# A minibinder interface with ribosomal protein S18-alanine N-acetyltransferase

The target was ribosomal protein S18-alanine N-acetyltransferase from Actinomycetota, in a sequence that may represent a single domain. Its site combined helical, strand and loop surfaces, with hydrophobic side chains set among charged ones.

Target sequence: MVEPLRRRHLAGIMPIEQASYPKPWSLNVFQSEIEMMRRGDRTYLVARVGTQVIGYAGVMYAGDDAHVTNIAVASGHQRRGVATRLLAELAWSAIRHGSTGLTLEVRVSNAGAQALYRDFGFTEAGRRKNYYENVEDAIVMWCRDILEPTYKARLRELCPEAAE

Starting binder, 69 residues: MEEKMRETLDRVKELLDKGEKPLPEMKKLAKKFGIPASEFANFVVKSKPLRENKEEYLAVAPDALRYLG

Co-folded model of the target and the binder:
């Protein structure tokens, strides 16, 4: 199940965040980001099985663009379409918000994430030398024209269960 | 608080325009001024100059969330 991030999910999110990122967000940041969601400046989503949080993702809205901030899946639930579902739901949320593009940064070593983003129509737009921990380059990727019918058809094909 | 966020962002922009990494100074100024991470990230993504500057500036808001909070 995918639903908006709420304070009650934070206890389940923190272990996933800490396992997924060398410099994880603090609990205080997540709490403040919930307030930014209430103001309309973010969308954060949680994937769960029963009461268990198994993944989460979010975007920051910047004019006509949406910046993916994070997308993480619990290690025991990877490669089961959870990330695909979360990204599809985020893309539909950005479309409903009126965003015309999505952007993100991804480690050059993260071939799996890069492949997922290419499936969603992201393309490399640049690189940032030593962005991650001053030792690893980031790839900057963009997905443009997300309001176009052809992009919406791509989303439906990638994840027909995502809510439009 | 907006004056403090603008001063911090202007300093970040200055460093980026010189090809320097802004994170150490951004952390210093945010601590000095008591700038909340989420408010600064929001201030950054709504700033016209940073929206007009490509890849170098895209990381500033994510870095604020990761390193200032």
């Amino acid at each position: 199940m995918v639903e908006p991030l709420r304070r009650r999910h934070l206890a389940g999110i923190m272990p996933i965040e800490q396992a997924s990122y060398p410099k994880p967000w603090s609990l205080n940041v997540f709490q403040s980001e919930i307030e930014m969601m209430r103001r309309g400046d973010r969308t954060y989503l949680v994937a769960r099985v029963g009461t268990q949080v198994i993944g989460y993702a979010g975007v920051m809205y910047a004019g006509d663009d949406a910046h993916v901030t994070n997308i993480a899946v619990a290690s025991g639930h990877q490669r089961r379409g959870v990330a695909t579902r979360l990204l599809a739901e985020l893309a539909w949320s950005a479309i409903r918000h009126g965003s015309t593009g999505l952007t993100l940064e991804v480690r050059v070593s993260n071939a799996g994430a890069q492949a997922l983003y290419r499936d969603f129509g992201f393309t490399e737009a640049g690189r940032r030398k030593n962005y991650y921990e001053n030792v690893e380059d980031a790839i900057v990727m963009w997905c443009r024209d997300i309001l176009e019918p052809t992009y919406k058809a791509r989303l439906r094909e990638l994840c027909p269960e995502a809510a439009e | 608080m907006e004056e403090k966020m603008r001063e911090t962002l202007d300093r970040v922009k200055e460093l980026l325009d010189k090809g320097e990494k802004p994170l150490p100074e951004m952390k210093k100024l945010a601590k000095k001024f008591g700038i909340p991470a989420s408010e600064f990230a929001n201030f950054v993504v709504k700033s016209k100059p940073l929206r007009e500057n490509k890849e170098e500036y895209l990381a500033v808001a994510p870095d604020a969330l990761r390193y200032l909070g």

All structures and outcomes described here were computed rather than measured, and real binding may differ.

The starting binder engaged the site through its third and fifth helices. On helix 3, Ser38, Glu39, Asn42 and Lys46 made polar contacts across target Glu33, Arg39, Asp41 and Arg42, while Val45 lay against target Met60 and Ala62. On helix 5, Ala61, Pro62 and Leu65 gathered around target Met60, Leu58 met target Trp142, and Arg66 and Tyr67 reached target Lys23. Each candidate was made from, and compared with, the best binder up to that point, called the current lead.

## Helices 3 and 5 and the C-terminal loop

For Leu68Phe, the model predicted improved binding to the target. Neither side chain held a steady target contact from this position in the binder's C-terminal loop, although binder Glu56 gained packing against target Arg128. Any benefit was presumably indirect. Phe68 was carried forward in the current lead.

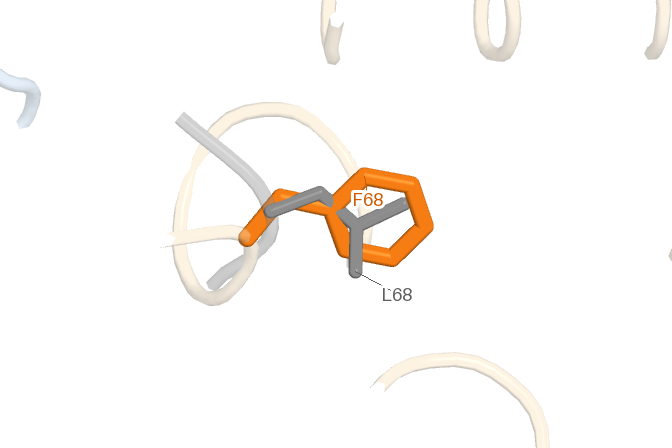
Leu68Phe, with the old side chain gray and the new one orange; target residues, blue in close-ups, were too distant to be drawn here. Each close-up shows one of several predicted models, with close polar atoms joined by dashes; the text goes by what most predictions agree on, which may be fewer bonds.

In the Lys46His/Glu56Asp mutant, predicted binding was greatly diminished. Lys46 on helix 3 had formed a salt bridge with target Asp41, and Glu56 on helix 5 had rested against target Arg128. Both replacements were shorter, and histidine is mostly uncharged, so either contact could have suffered. The model could not place the candidate reliably, leaving the cause open.

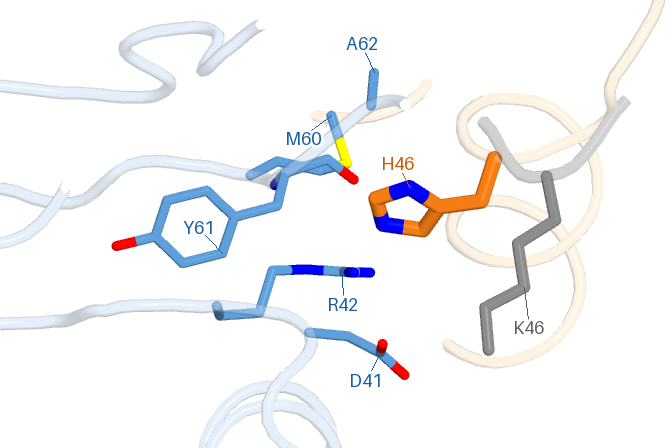
Lys46His, overlaid on the earlier design's pose, with target Asp41, Arg42 and Met60.

The Tyr67Ile variant was expected to bind far less avidly than the current lead. Tyr67, near the end of helix 5, had lain against target Lys23, whereas isoleucine found no lasting partner. Binder Arg66 also lost its hydrogen bond to that lysine's backbone, and binder Lys54 came close to the like charge of target Arg144. A flat ring probably covered the lysine's aliphatic stem better than a short, branched chain.

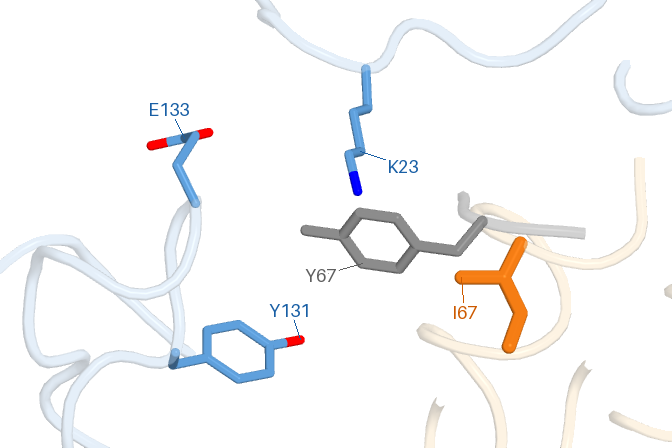
Tyr67Ile with target Lys23, Tyr131 and Glu133.

The prediction for Ala59Leu/Arg66Trp was severely impaired binding. On helix 5, Ala59 had touched target Tyr131, and leucine instead met target Arg128 and Val140. Tryptophan kept Arg66's packing against target Tyr21 and Trp25 and reached target Asn70, but gave up the salt bridge to target Glu17 and the hydrogen bond to the backbone of target Lys23. Those polar losses offered a plausible explanation, although the two changes were not separated.

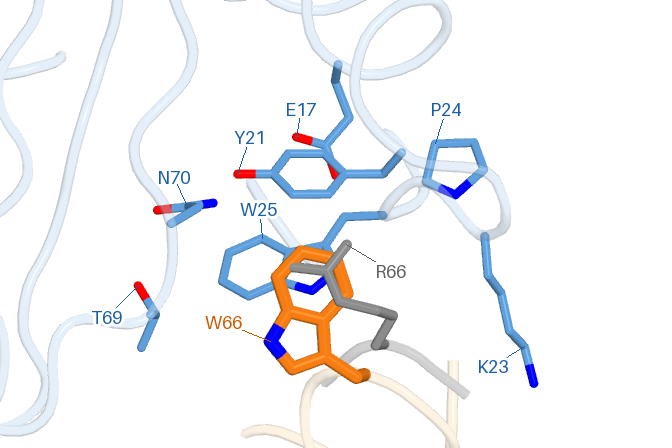
Arg66Trp with target Glu17, Tyr21, Lys23, Trp25 and Asn70.

With Ala37Arg/Asn42Arg/Glu56Arg/Leu58Lys, computed binding fell sharply, and no dependable arrangement emerged. Ala37 had only grazed target Val29, but Asn42 had hydrogen-bonded to target Asp41 and Arg42, Glu56 had met target Arg128, and Leu58 had covered target Trp142. Positive charges beside target arginines, or in place of a hydrophobic contact, may have been poorly tolerated.

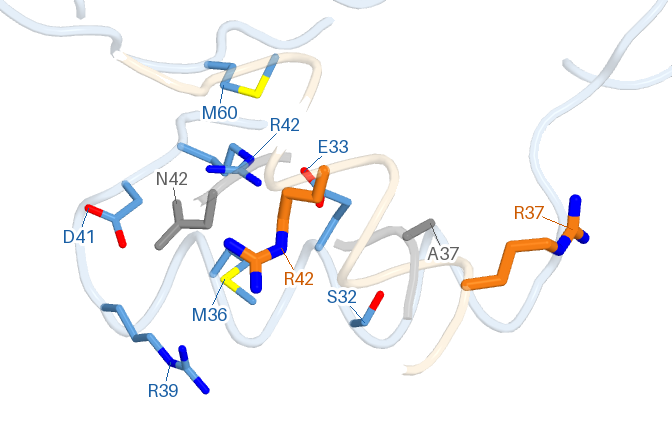
Asn42Arg and Ala37Arg, overlaid on the earlier design's pose, with target Met36, Arg39, Asp41 and Arg42.

Ala61Trp was predicted to bind much more weakly than the current lead. The alanine's methyl group on helix 5 had sat against target Met60, and with tryptophan the binder's position became uncertain. There was probably too little room for an indole ring.

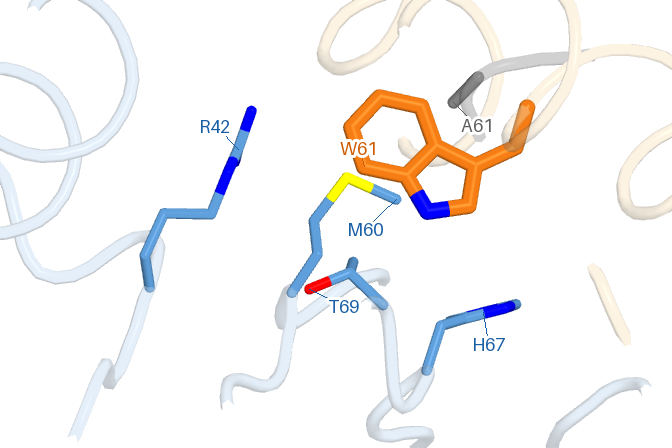
Ala61Trp with target Arg42, Met60, His67 and Thr69.

## Helix 4 and the contacts over the target's strands

Modelling of Leu50Phe/Glu52Lys indicated improved binding. Neither helix 4 position had a persistent target contact before or after. Elsewhere, binder Asp63 gained a salt bridge with target Arg128, while it and binder Ala59 ceased packing against target Tyr131. This suggested an indirect adjustment of helix 5, attributable to neither change alone. Both entered the current lead.

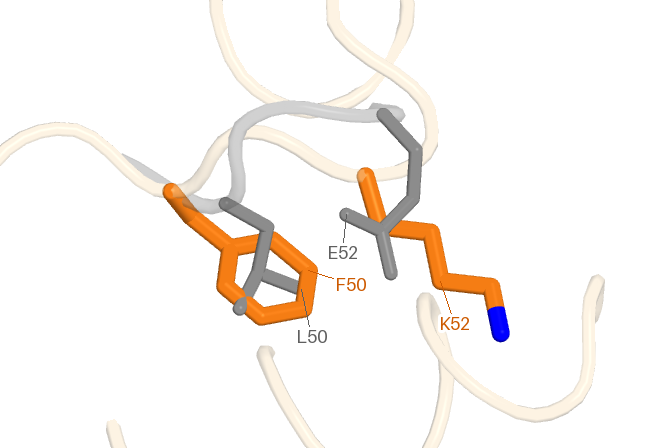
Leu50Phe/Glu52Lys, with no target residue near enough to be drawn.

The Val45Met/Leu58Ser mutant showed greatly diminished binding in the model. Methionine kept valine's partners, target Met60 and Ala62. Leu58, however, had packed against target His67 and Trp142, whereas serine only brushed target His67 and Glu105. Uncovering those rings was a likely cost, though the longer methionine may also have contributed.

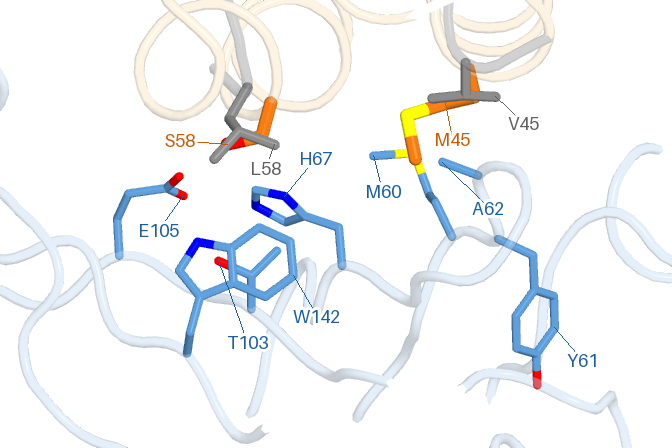
Val45Met/Leu58Ser with target Met60, Ala62, His67 and Trp142.

The Val45Tyr variant was expected to bind far less avidly than the current lead. Tyrosine retained the contacts with target Met60 and Ala62 and added a hydrogen bond to target His67. However, binder Ala61 left target Met60, and binder Lys21 lost a hydrogen bond to the backbone of target Lys129. The larger ring may have disturbed the surrounding fit by more than its new bond could repay.

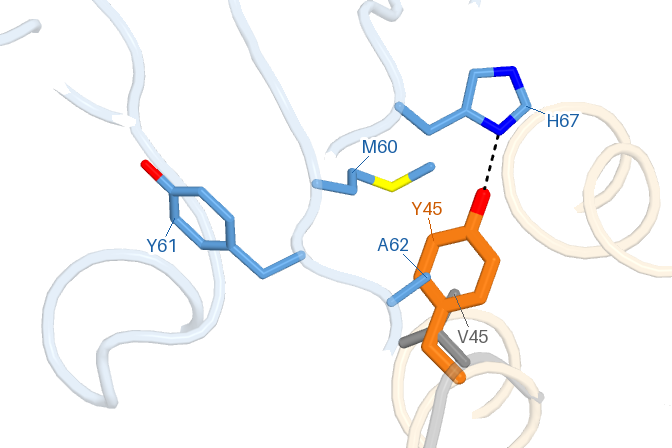
Val45Tyr with target Met60, Tyr61, Ala62 and His67.

For Val45Ala/Leu58Met/Arg66Pro/Tyr67Phe, the model predicted severely impaired binding and gave no trustworthy placement. The changes altered the side chains covering target Met60 and Trp142, removed the arginine paired with target Glu17, and took the hydroxyl from the ring beside target Lys23 and Glu133. Proline, lacking a backbone amide hydrogen, could also have distorted helix 5. No single cause could be isolated.

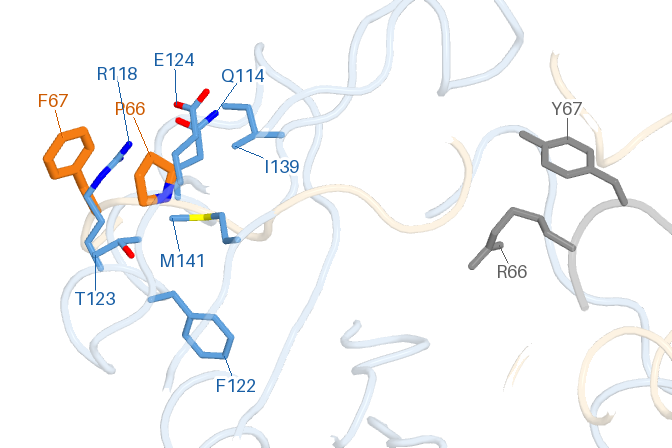
Arg66Pro/Tyr67Phe, overlaid on the earlier design's pose, with target Gln114, Arg118, Phe122 and Ile139.

In the Pro49Glu/Pro62Phe mutant, predicted binding was roughly preserved. Position 49 on helix 4 had no stable target contact with either residue. At binder position 62, proline's contact with target Met60 gave way to phenylalanine packing against target His67, Thr69 and Glu105. Binder Phe50 reached target Ala62 and binder Glu55 paired with target Arg144, but binder Lys27 approached the like-charged target Lys23, and helix 3 lost some contacts. Gains and losses may have cancelled, and the current lead was retained.

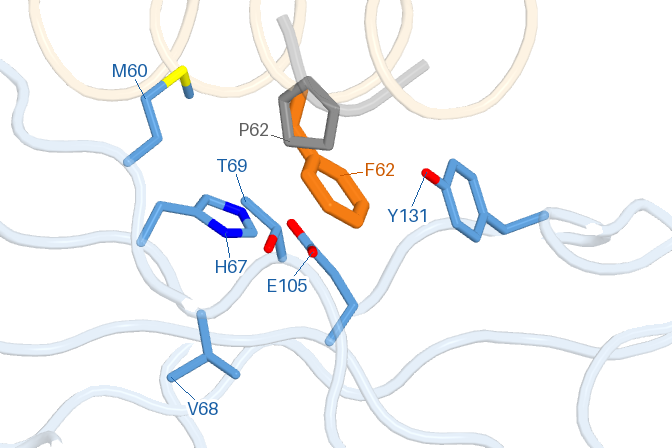
Pro62Phe with target Met60, His67, Thr69 and Glu105.

## Around target Glu33 and Met36

Glu55Ala/Leu65His was predicted to bind much less tightly than the current lead. Glu55 on helix 5 had touched target Gly126 and Val140, while Leu65 had nestled among target Trp25, Val29, Glu33 and Met60. A polar imidazole probably suited that largely hydrophobic setting poorly, but the complex was too uncertain to interpret, and shortening Glu55 could also have mattered.

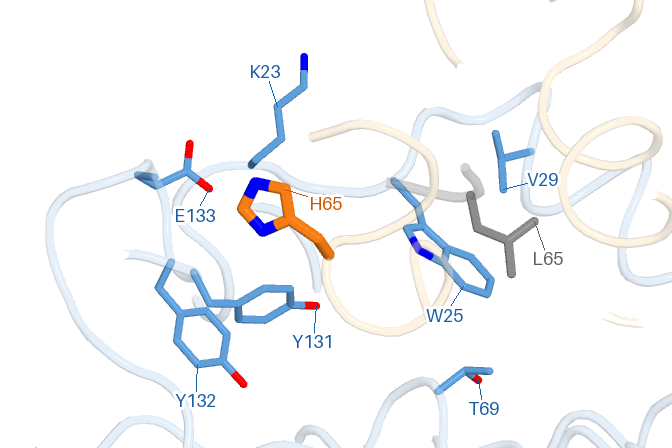
Leu65His, overlaid on the earlier design's pose, with target Trp25, Val29 and Tyr131.

The computed result for Ser38Tyr/Glu39Tyr/Pro62Ser/Gly69Leu was heavily impaired binding, without a well-defined complex. Ser38 had hydrogen-bonded to target Ser32 and Glu33, Glu39 had paired with target Arg39, and both had lain against target Met36. Adjacent tyrosines removed the charge and may have crowded this surface. The other changes, at Pro62 against target Met60 and at the terminal Gly69 just within reach of target Ser26, could not be excluded as causes.

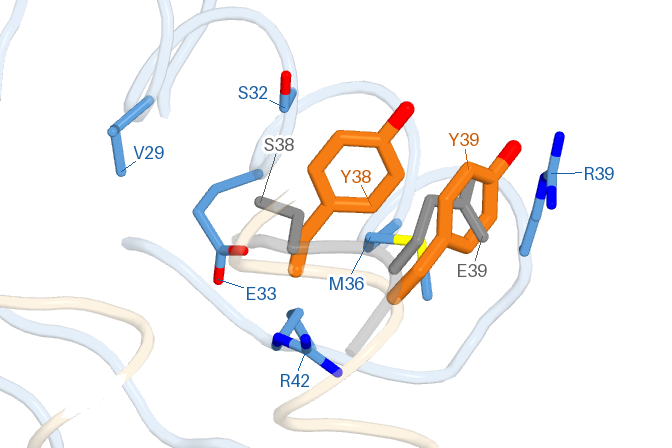
Ser38Tyr/Glu39Tyr with target Ser32, Glu33, Met36 and Arg39.

With Ser38Lys alone, predicted binding was greatly diminished, and the binder could not be positioned with confidence. Lysine could in principle have paired with target Glu33, but serine had already reached that residue with a much shorter side chain. As with tyrosine, the likely difficulties were added bulk and the loss of a closely placed hydroxyl.

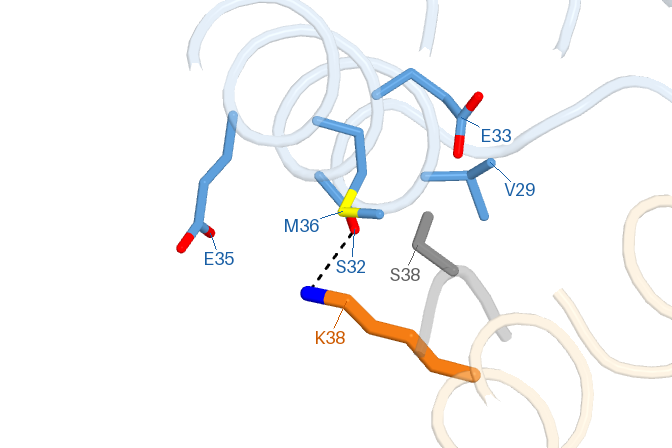
Ser38Lys with target Ser32, Glu33, Glu35 and Met36.

## The N-terminal region and the face of helix 5

The Thr8Val/Lys21Asp/Leu23Asn/Pro62Phe variant was expected to bind more avidly than the current lead. Position 8 on helix 1 remained without a steady target contact, the loop change Lys21Asp removed the hydrogen bond to the backbone of target Lys129, and Asn23 on helix 2 skimmed target Arg128 where leucine had held no contact. Phe62 again reached target His67, Thr69 and Glu105. Binder Lys54 gained a salt bridge with target Asp65, while binder Phe50 and Asp63 packed against target Ala62 and Tyr131, respectively.

The phenylalanine ring plausibly covered strand surface beyond proline's reach. Yet it had brought no net gain alongside Pro49Glu, so it could not take sole credit. All four changes were carried into the current lead.

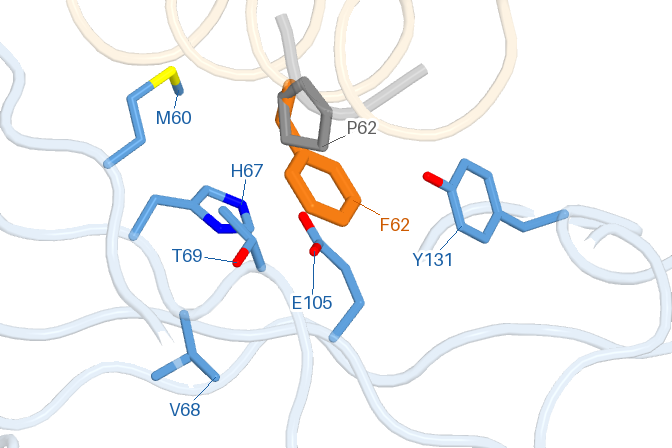
Pro62Phe with target His67, Thr69, Glu105 and Tyr131.

For Val45Met/Lys54Arg/Phe62Ser/Gly69Val, the model indicated severely impaired binding. Met45 still met target Met60 and Ala62, Arg54 kept the bridge to target Asp65, and Val69 lost only a glancing contact with target Val29. Ser62, by contrast, reduced the ring's packing to marginal contacts, and binder Leu65 and Arg66 lost backbone hydrogen bonds with target Trp25. Removing the ring may have loosened helix 5, although Val45Met had also appeared in an earlier unfavorable candidate.

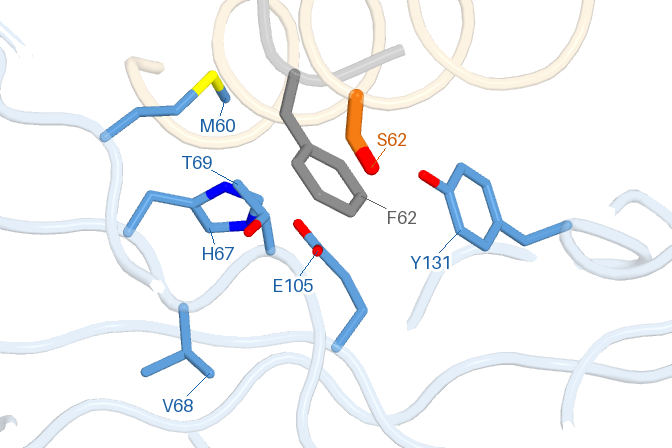
Phe62Ser with target Met60, His67, Thr69 and Glu105.

In the Leu65Ile/Arg66Tyr mutant, modelled binding dropped steeply. Isoleucine still touched target Trp25 and Glu33 but no longer reached target Met60. Tyrosine lay against target Tyr131, abandoning arginine's salt bridge to target Glu17 and its packing against target Tyr21 and Trp25. As with tryptophan earlier, an aromatic ring seemed a poor substitute for a long, charged chain, though the altered branching at binder position 65 may have shared responsibility.

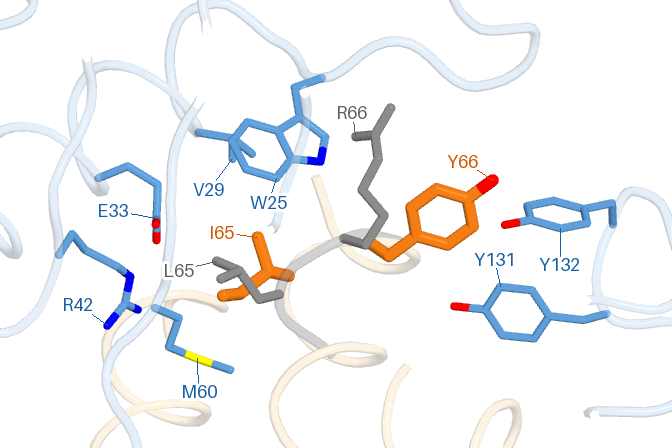
Leu65Ile/Arg66Tyr with target Trp25, Glu33, Met60 and Tyr131.

Ser38Ala/Leu58Pro was predicted to bind far less avidly than the current lead, and its placement was unresolved. Alanine lacked the hydroxyl that had bonded to target Glu33. Proline replaced the leucine lying against target His67 and Trp142 and may also have bent helix 5. Either change could have accounted for the result.

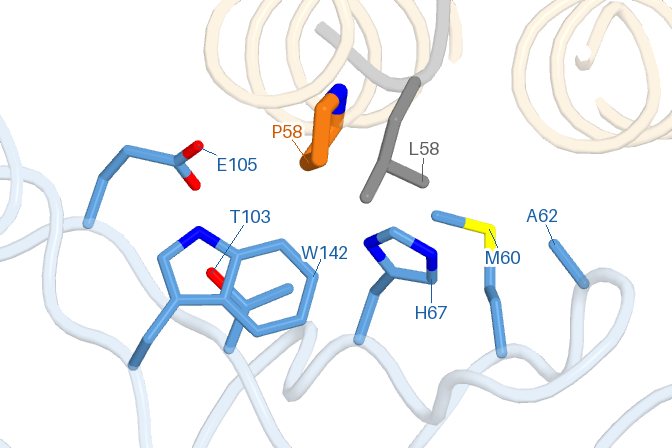
Leu58Pro with target Met60, His67, Thr103 and Trp142.

## The interface as a whole

The best design overall carried Thr8Val/Lys21Asp/Leu23Asn/Leu50Phe/Glu52Lys/Pro62Phe/Leu68Phe. It was predicted to bind far better than the starting binder, with a confidently modelled interface.

Final sequence: MEEKMREVLDRVKELLDKGEDPNPEMKKLAKKFGIPASEFANFVVKSKPFRKNKEEYLAVAFDALRYFG

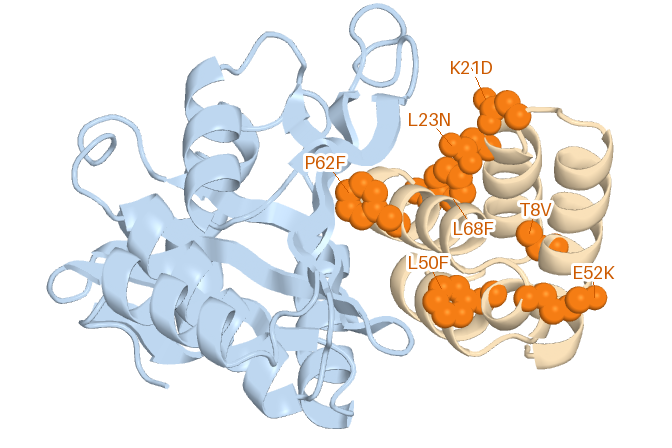
The final complex, with the target pale blue, the binder pale orange and side chains that differ from the start as orange spheres.

On binder helix 3, the predictions favored a small hydrogen-bonding Ser38 at target Glu33, an acidic Glu39 at target Arg39, and a neutral, polar Asn42 and basic Lys46 around target Asp41. Over the target's strands they favored closely fitted hydrophobic groups: a compact Val45 at target Met60 and Ala62, a small Ala61, and Leu58 at target His67 and Trp142. Phe62 suited target His67, Thr69 and Glu105, although its benefit was never isolated. Toward the end of helix 5, they favored Leu65 between target Trp25 and Met60, Arg66 joining target Glu17 to the nearby aromatic rings, and Tyr67 along target Lys23. Binder Lys54 and Asp63 supplied complementary charges for target Asp65 and Arg128.

The predictions disfavored bulky replacements at binder positions 38, 45 and 61 and isoleucine at 67, each shown by a single change. Combined changes argued less directly against polar replacements for Leu58, Phe62 or Leu65, the loss of Arg66, and new prolines in helix 5. The favored designs kept the main polar and hydrophobic anchors intact and differed mostly at positions with little direct target contact.